Nanobody designs against ribosomal protein uL24

The target is large ribosomal subunit protein uL24, from Bacteria candidate phyla: MKIKKGDLVLVIKGKDRGKTGKVVSVNRAAGTVKIGGINVAKKHIRAGRGRGKSGGIVEVALPVDAAKVMFICPHCGNKPVKLGYKITKSGSKERICRVCRSTV

The starting binder is this nanobody, numbered sequentially along its chain: QVQLQESGGGLVQPGGSLRLSCAASGSDFDDSIVGWYRQVPGKERELVATISDGGNTFFADSARGRFTISRGNAKNTVYLQMNNLKPEDTAVYYCWSFSLDGDYRDTWGQGTQVTVSS

Modelled complex:
Amino acid sequence: MKIKKGDLVLVIKGKDRGKTGKVVSVNRAAGTVKIGGINVAKKHIRAGRGRGKSGGIVEVALPVDAAKVMFICPHCGNKPVKLGYKITKSGSKERICRVCRSTV
Amino acid sequence: QVQLQESGGGLVQPGGSLRLSCAASGSDFDDSIVGWYRQVPGKERELVATISDGGNTFFADSARGRFTISRGNAKNTVYLQMNNLKPEDTAVYYCWSFSLDGDYRDTWGQGTQVTVSS
């Protein structure tokens, strides 16, 4: 999976197509990400006992398949781009933007 | 072959409004995200606003609350309404289209100048 926590992403497929948000978590085993404000379910939370915790409706981000999102490159003016890798001299991989070729 | 044509740029006083239009020729905006970028000389082109074919919008922080984006009645037009314009909004504004049909290609217009000055 090329997508990382903290990335700004565009949803390119499915019901949330066209929405943009920040990745708040990744699940590499499932190949999914959670994105702030996207694929949200509303959950009723009961009031907590005596601790200042109030009940109400909260929003919970549900997982989105990473194949349905595309990275938005800050070095390309926040444009959706494809990602690649480059191999450093030490043999490690660095994630790059395929448009501007900056490490991201 | 798709071409994008911007119009509606010009000179406006601070606090004023402008409406930019973008029209596609040779195609329409189905299965696309369409929007506006802007560029100040010496700086990188930056996103202003986008709208999907499903009507979902996104705004850069600098535009949120002052600008709105809409699709026209014709499937080949998009509008950017810019209100309460400030001198820092001075830039060349580019229409941008991003295809969601599997190629994920973008297309740029030639740009229209917006100048906000007393």

All structures and binding outcomes here are computed predictions, and none has been measured.

1. The binder's F58, in CDR2, rests against the target's T20. Would F58S be expected to raise or lower binding? Prediction: raise it, by a large margin. Serine packs against the target's K19 and hydrogen-bonds to both the backbone and side chain of T20, while framework residues Y37, E44 and R45 gain contacts with the target's G77 and N78. A small hydroxyl probably suits this polar strand better than a bulky ring. This design becomes the parent sequence.

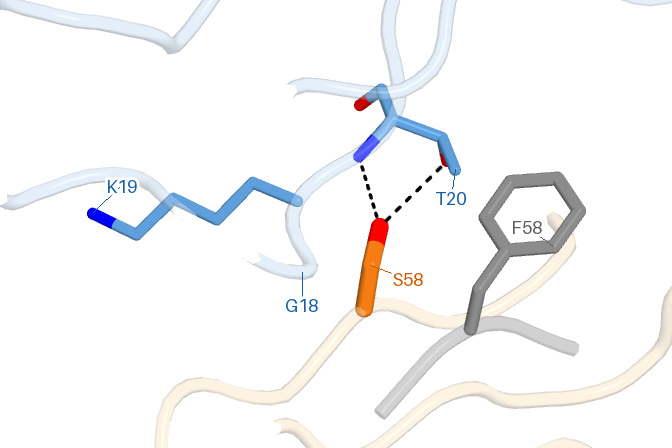
F58S beside the target's G18, K19 and T20, with the old side chain gray, the new one orange and target residues blue. Throughout, dashed lines are the polar contacts of just the one model drawn; some don't hold up in repeat predictions, and the text doesn't count them.

2. In CDR2, S52 and N56 both hydrogen-bond to the backbone of the target's R17, and N56 also bonds to that of K15; G102 in CDR3 has no steady contact. Should S52A, N56R and G102D together bind worse than the parent sequence in the model? Prediction: yes, worse. Both bonds to R17 disappear, and the new arginine sits near its positive charge. Repulsion may contribute, though no replacement is tested alone. The parent sequence stays.

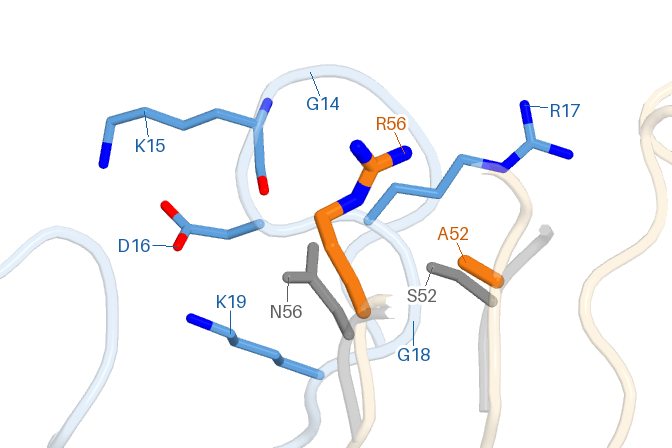
N56R and S52A beside the target's K15, D16, R17 and K19.

3. The binder's T57 grazes the target's K19, and Y104 in CDR3 lies against the target's I12 and M70. Could T57I with Y104I boost predicted binding? Prediction: no, it likely reduces binding. I57 remains peripheral, while I104 touches M70 and K82 but leaves I12. The shorter side chain may cover this hydrophobic patch less well, and the binder's S58 also loses a hydrogen bond. Neither replacement is kept.

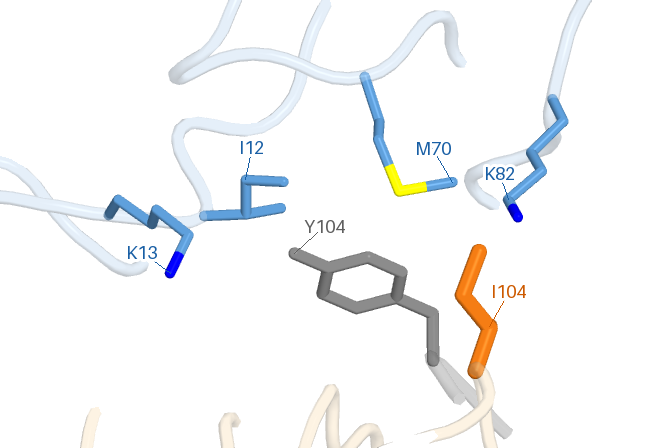
Y104I near the target's I12, M70 and K82.

4. The binder's S32 brushes the target's R17, D53 forms a salt bridge with it, and F98 spans the target's L10, M70 and P80. What do S32N, D53Y and F98I do to predicted affinity? Prediction: they lower it sharply. N32 changes little, but Y53 has no steady partner and I98 reaches only M70. Losing a charge pair and much hydrophobic packing at once could explain the fall. The parent sequence stands.

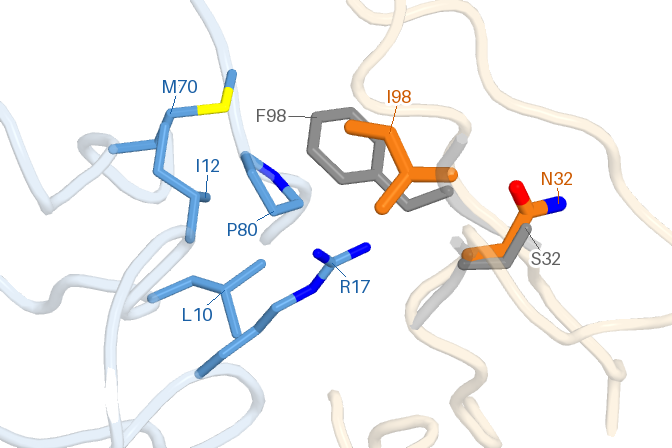
F98I and S32N with the target's L10, R17, M70 and P80.

5. The binder's N56 bonds to the target backbone at K15 and R17, and D106 in CDR3 pairs with the target's K79. Would N56L with D106Y be expected to raise or lower binding? Prediction: lower it greatly. The complex cannot be modelled with confidence, so the new contacts are unknown. Leucine's side chain cannot hydrogen-bond and tyrosine lacks aspartate's charge, but their effects cannot be separated. Both are discarded.

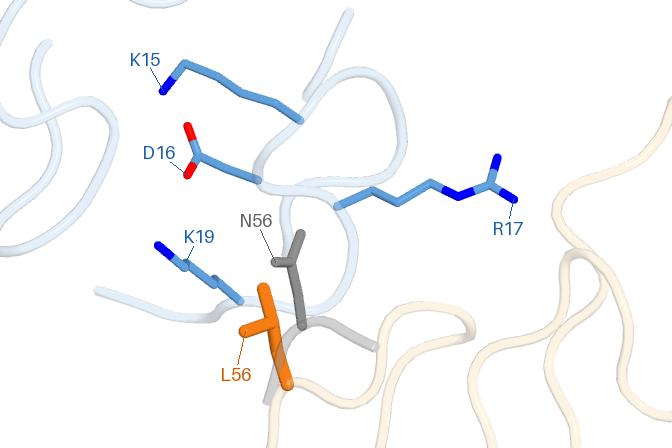
N56L beside the target's K15, D16, R17 and K19.

6. I33 in CDR1 contacts the target's L10 and G18, while the binder's F98 and Y104 together cover the target's L10, I12, M70 and P80. Should a design with I33V, F98Y and Y104G be expected to bind worse than the parent sequence? Prediction: yes, far worse, with no reliable placement on the target. Trimming two side chains and adding a hydroxyl to the third plausibly spoils the fit over this nonpolar surface. The parent sequence is unchanged.

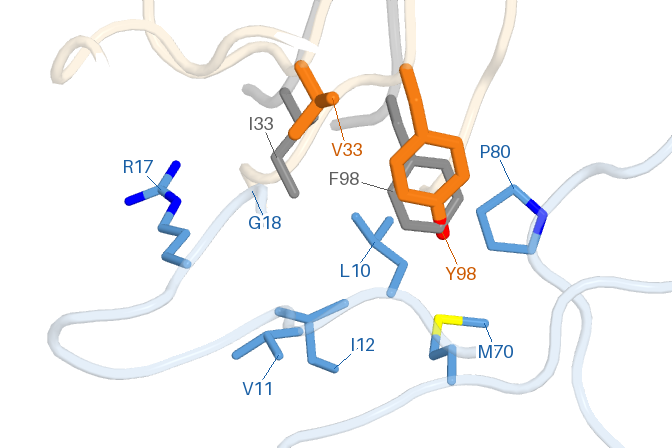
F98Y and I33V near the target's L10, I12, G18, M70 and P80.

7. Alongside the binder's I33 and F98, which share the target's L10, its L100 leans on the target's I12 and R17. Could I33Y, F98M and L100Q boost modelled binding? Prediction: no, they likely reduce it severely. No dependable arrangement of the complex emerges. A larger residue, a flexible one and a polar one may together disrupt the hydrophobic cluster, though none can be blamed individually. The design is dropped.

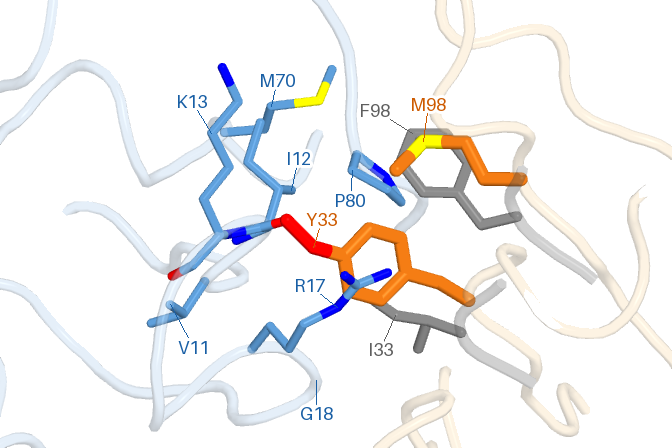
I33Y and F98M near the target's I12, R17, G18, M70 and P80.

8. D31 in CDR1 makes a salt bridge with the target's R17, and the binder's S52 packs against that arginine and bonds to its backbone. What do D31N and S52G do to predicted affinity? Prediction: they raise it. N31 has no steady contact, and G52 only skims R17 and G18. The binder's S58 trades its side-chain hydrogen bond with the target's T20 for packing. These contacts do not explain the gain, though glycine might let CDR2 settle more comfortably. Both replacements enter the parent sequence.

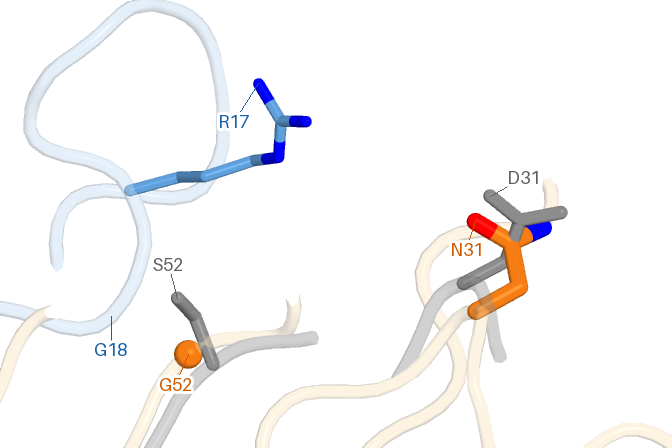
S52G and D31N beside the target's R17 and G18.

9. D28 in CDR1 has no lasting contact, while the binder's N56 bonds to the target backbone at K15 and R17 and packs against D16 and K19. Would D28T with N56S be expected to raise or lower binding? Prediction: neither; binding likely stays about the same. T28 remains free, and serine keeps the K15 bond and the K19 contact. A small hydrogen-bonding side chain seems sufficient here, even without the bond to R17. The parent sequence is retained.

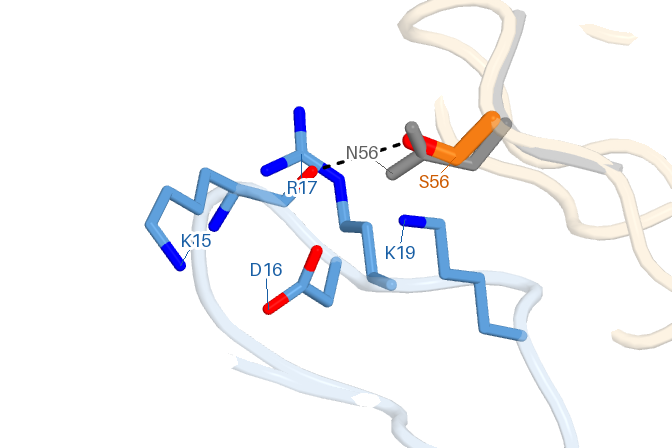
N56S beside the target's K15, D16, R17 and K19.

10. The binder's F98 sits on the target's L10, M70 and P80, and its D106 pairs with the target's K79. Should F98W with D106W bind worse than the parent sequence in the model? Prediction: yes, much worse. W98 touches I12 in place of L10, and W106 finds no steady partner. The binder's Y37 and E44 also lose their hydrogen bonds to the target's N78 and G77, suggesting that the added bulk shifts the nanobody. Neither tryptophan is kept.

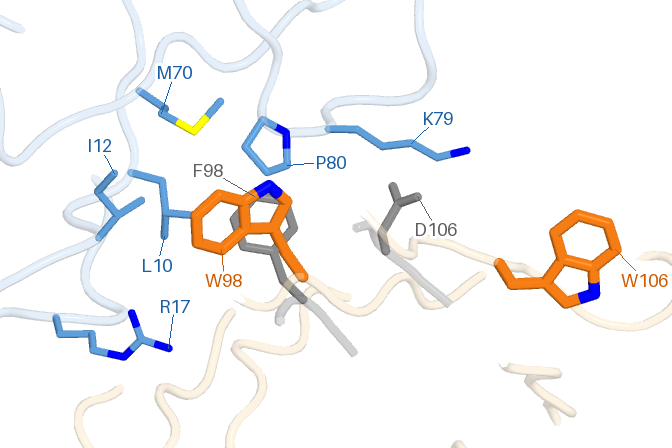
F98W and D106W near the target's L10, I12, M70, K79 and P80.

11. Could F98W alone, replacing the ring that covers the target's L10, M70 and P80, boost predicted binding? Prediction: no, it likely reduces binding greatly. Tryptophan keeps all those partners and adds I12, but the binder's Y104 loses its hold on I12 and M70. The larger ring probably crowds out its neighbour, and this replacement could by itself account for the previous design's result. The parent sequence keeps F98.

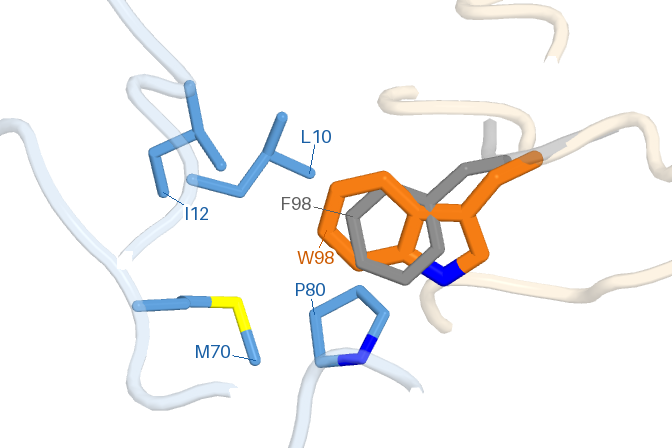
F98W among the target's L10, I12, M70 and P80.

12. The binder's N56 bonds to the target loop carrying K15 and R17, and W96 in CDR3 rests on the target's P80. What do N56W and W96F do to predicted affinity? Prediction: they lower it steeply, and the binding geometry becomes uncertain. Tryptophan may be too large for the loop, or phenylalanine may cover the proline too poorly. This design cannot distinguish the two, and it is set aside.

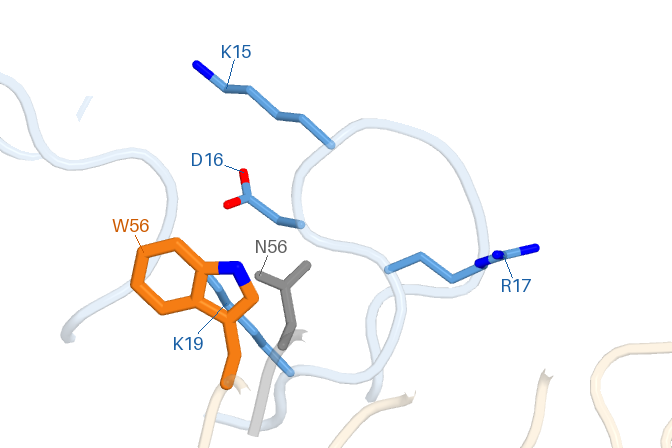
N56W beside the target's K15, D16, R17 and K19.

13. The binder's I33 fits against the target's L10, I12 and G18, its T57 grazes the target's K19, and its Y104 covers the target's I12 and M70. Would I33F, T57W and Y104M be expected to raise or lower binding? Prediction: lower it substantially, with no trustworthy model of the complex. As in design 7, a ring at position 33 may not fit, although the accompanying replacements leave that unproven. The parent sequence holds.

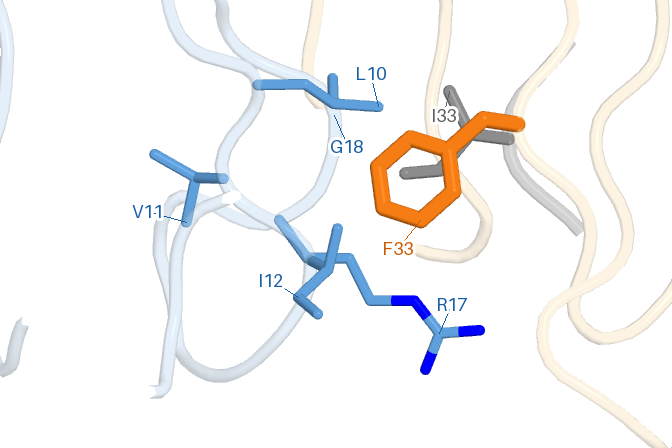
I33F near the target's L10, I12, R17 and G18.

14. G54 in CDR2 has no steady contact, the binder's T57 lies at the edge of the target's K19, and its D106 forms a salt bridge with the target's K79. Should G54R, T57W and D106Q be expected to bind worse than the parent sequence? Prediction: no, they should bind better. R54 packs against the target's R17 despite their like charges, W57 stays peripheral, and Q106 hydrogen-bonds to the backbone of the target's P80. The binder's F98 also reaches the target's I12, while its Y104 leaves M70. The new backbone bond may compensate for the lost charge pair. All three replacements join the parent sequence.

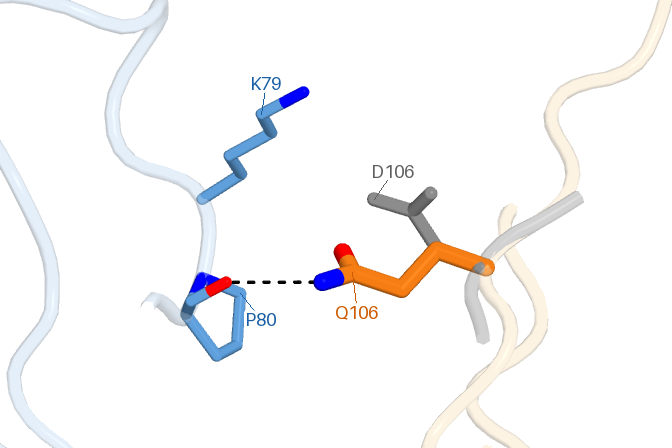
D106Q beside the target's K79 and P80.

15. The binder's R54 now lies against the target's R17. Could restoring glycine with R54G boost predicted binding? Prediction: no, binding likely stays level. Glycine gives up both the packing and the repulsion, which may roughly cancel. The gain in design 14 therefore probably comes from T57W, D106Q or both. The parent sequence keeps R54.

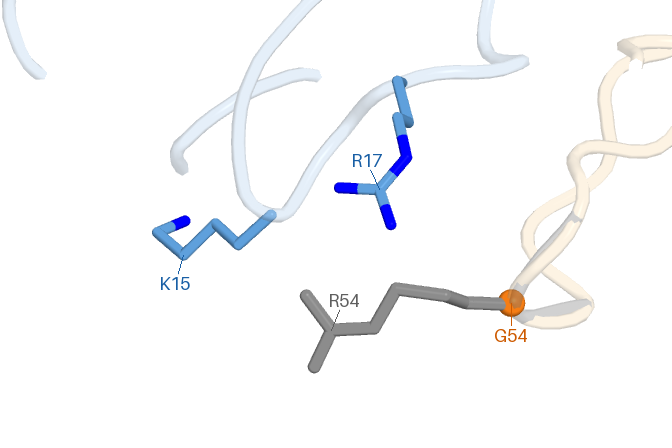
R54G near the target's K15 and R17.

16. The binder's D53 forms a salt bridge with the target's R17, and its Y104 packs against the target's I12 and K82. What do D53N and Y104E do to predicted affinity? Prediction: they lower it. N53 only brushes R17, while E104 touches M70 and pairs with K82 but leaves I12. The new salt bridge apparently cannot make up for the lost one and the missing ring. Neither replacement is carried forward.

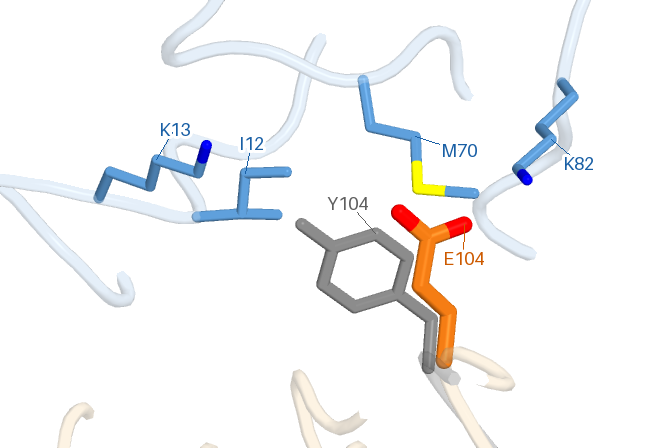
Y104E near the target's I12, M70 and K82.

The best design comes from design 14, carries D31N, S52G, G54R, T57W, F58S and D106Q, and is predicted to bind far better than the start through a confidently modelled interface: QVQLQESGGGLVQPGGSLRLSCAASGSDFDNSIVGWYRQVPGKERELVATIGDRGNWSFADSARGRFTISRGNAKNTVYLQMNNLKPEDTAVYYCWSFSLDGDYRQTWGQGTQVTVSS

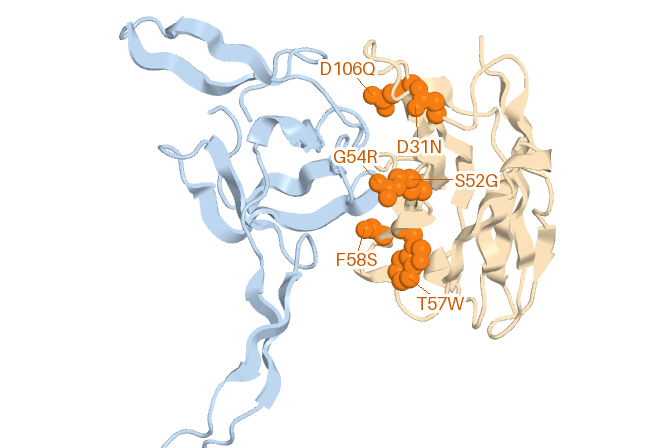
The whole final complex, with the target pale blue, the binder pale orange and side chains that differ from the start as orange spheres.

What does this target want from a binder? The predictions favor closely fitted hydrophobic side chains over its L10, I12, M70 and P80, supplied by the binder's I33, W96, F98, L100 and Y104. Tryptophan at 98 is disfavored even alone; the evidence for keeping the others comes from combined replacements.

Along the target's stretch from K15 to T20, the predictions favor small polar binder residues: serine at 58, asparagine or serine at 56, and aspartate at 53 facing the target's R17. Glycine at 52 with asparagine at 31 fares well, while position 54 accepts arginine or glycine. On the other flank, the binder's Y37, E44 and R45 hold the target's G77 and N78, and its Q106 bonds to the target backbone at P80.

The predictions argue against bulky residues at 56 and 58 and against reshaping the hydrophobic cluster. They give no reason to preserve every salt bridge, since those from binder positions 31 and 106 both disappear in designs expected to bind better.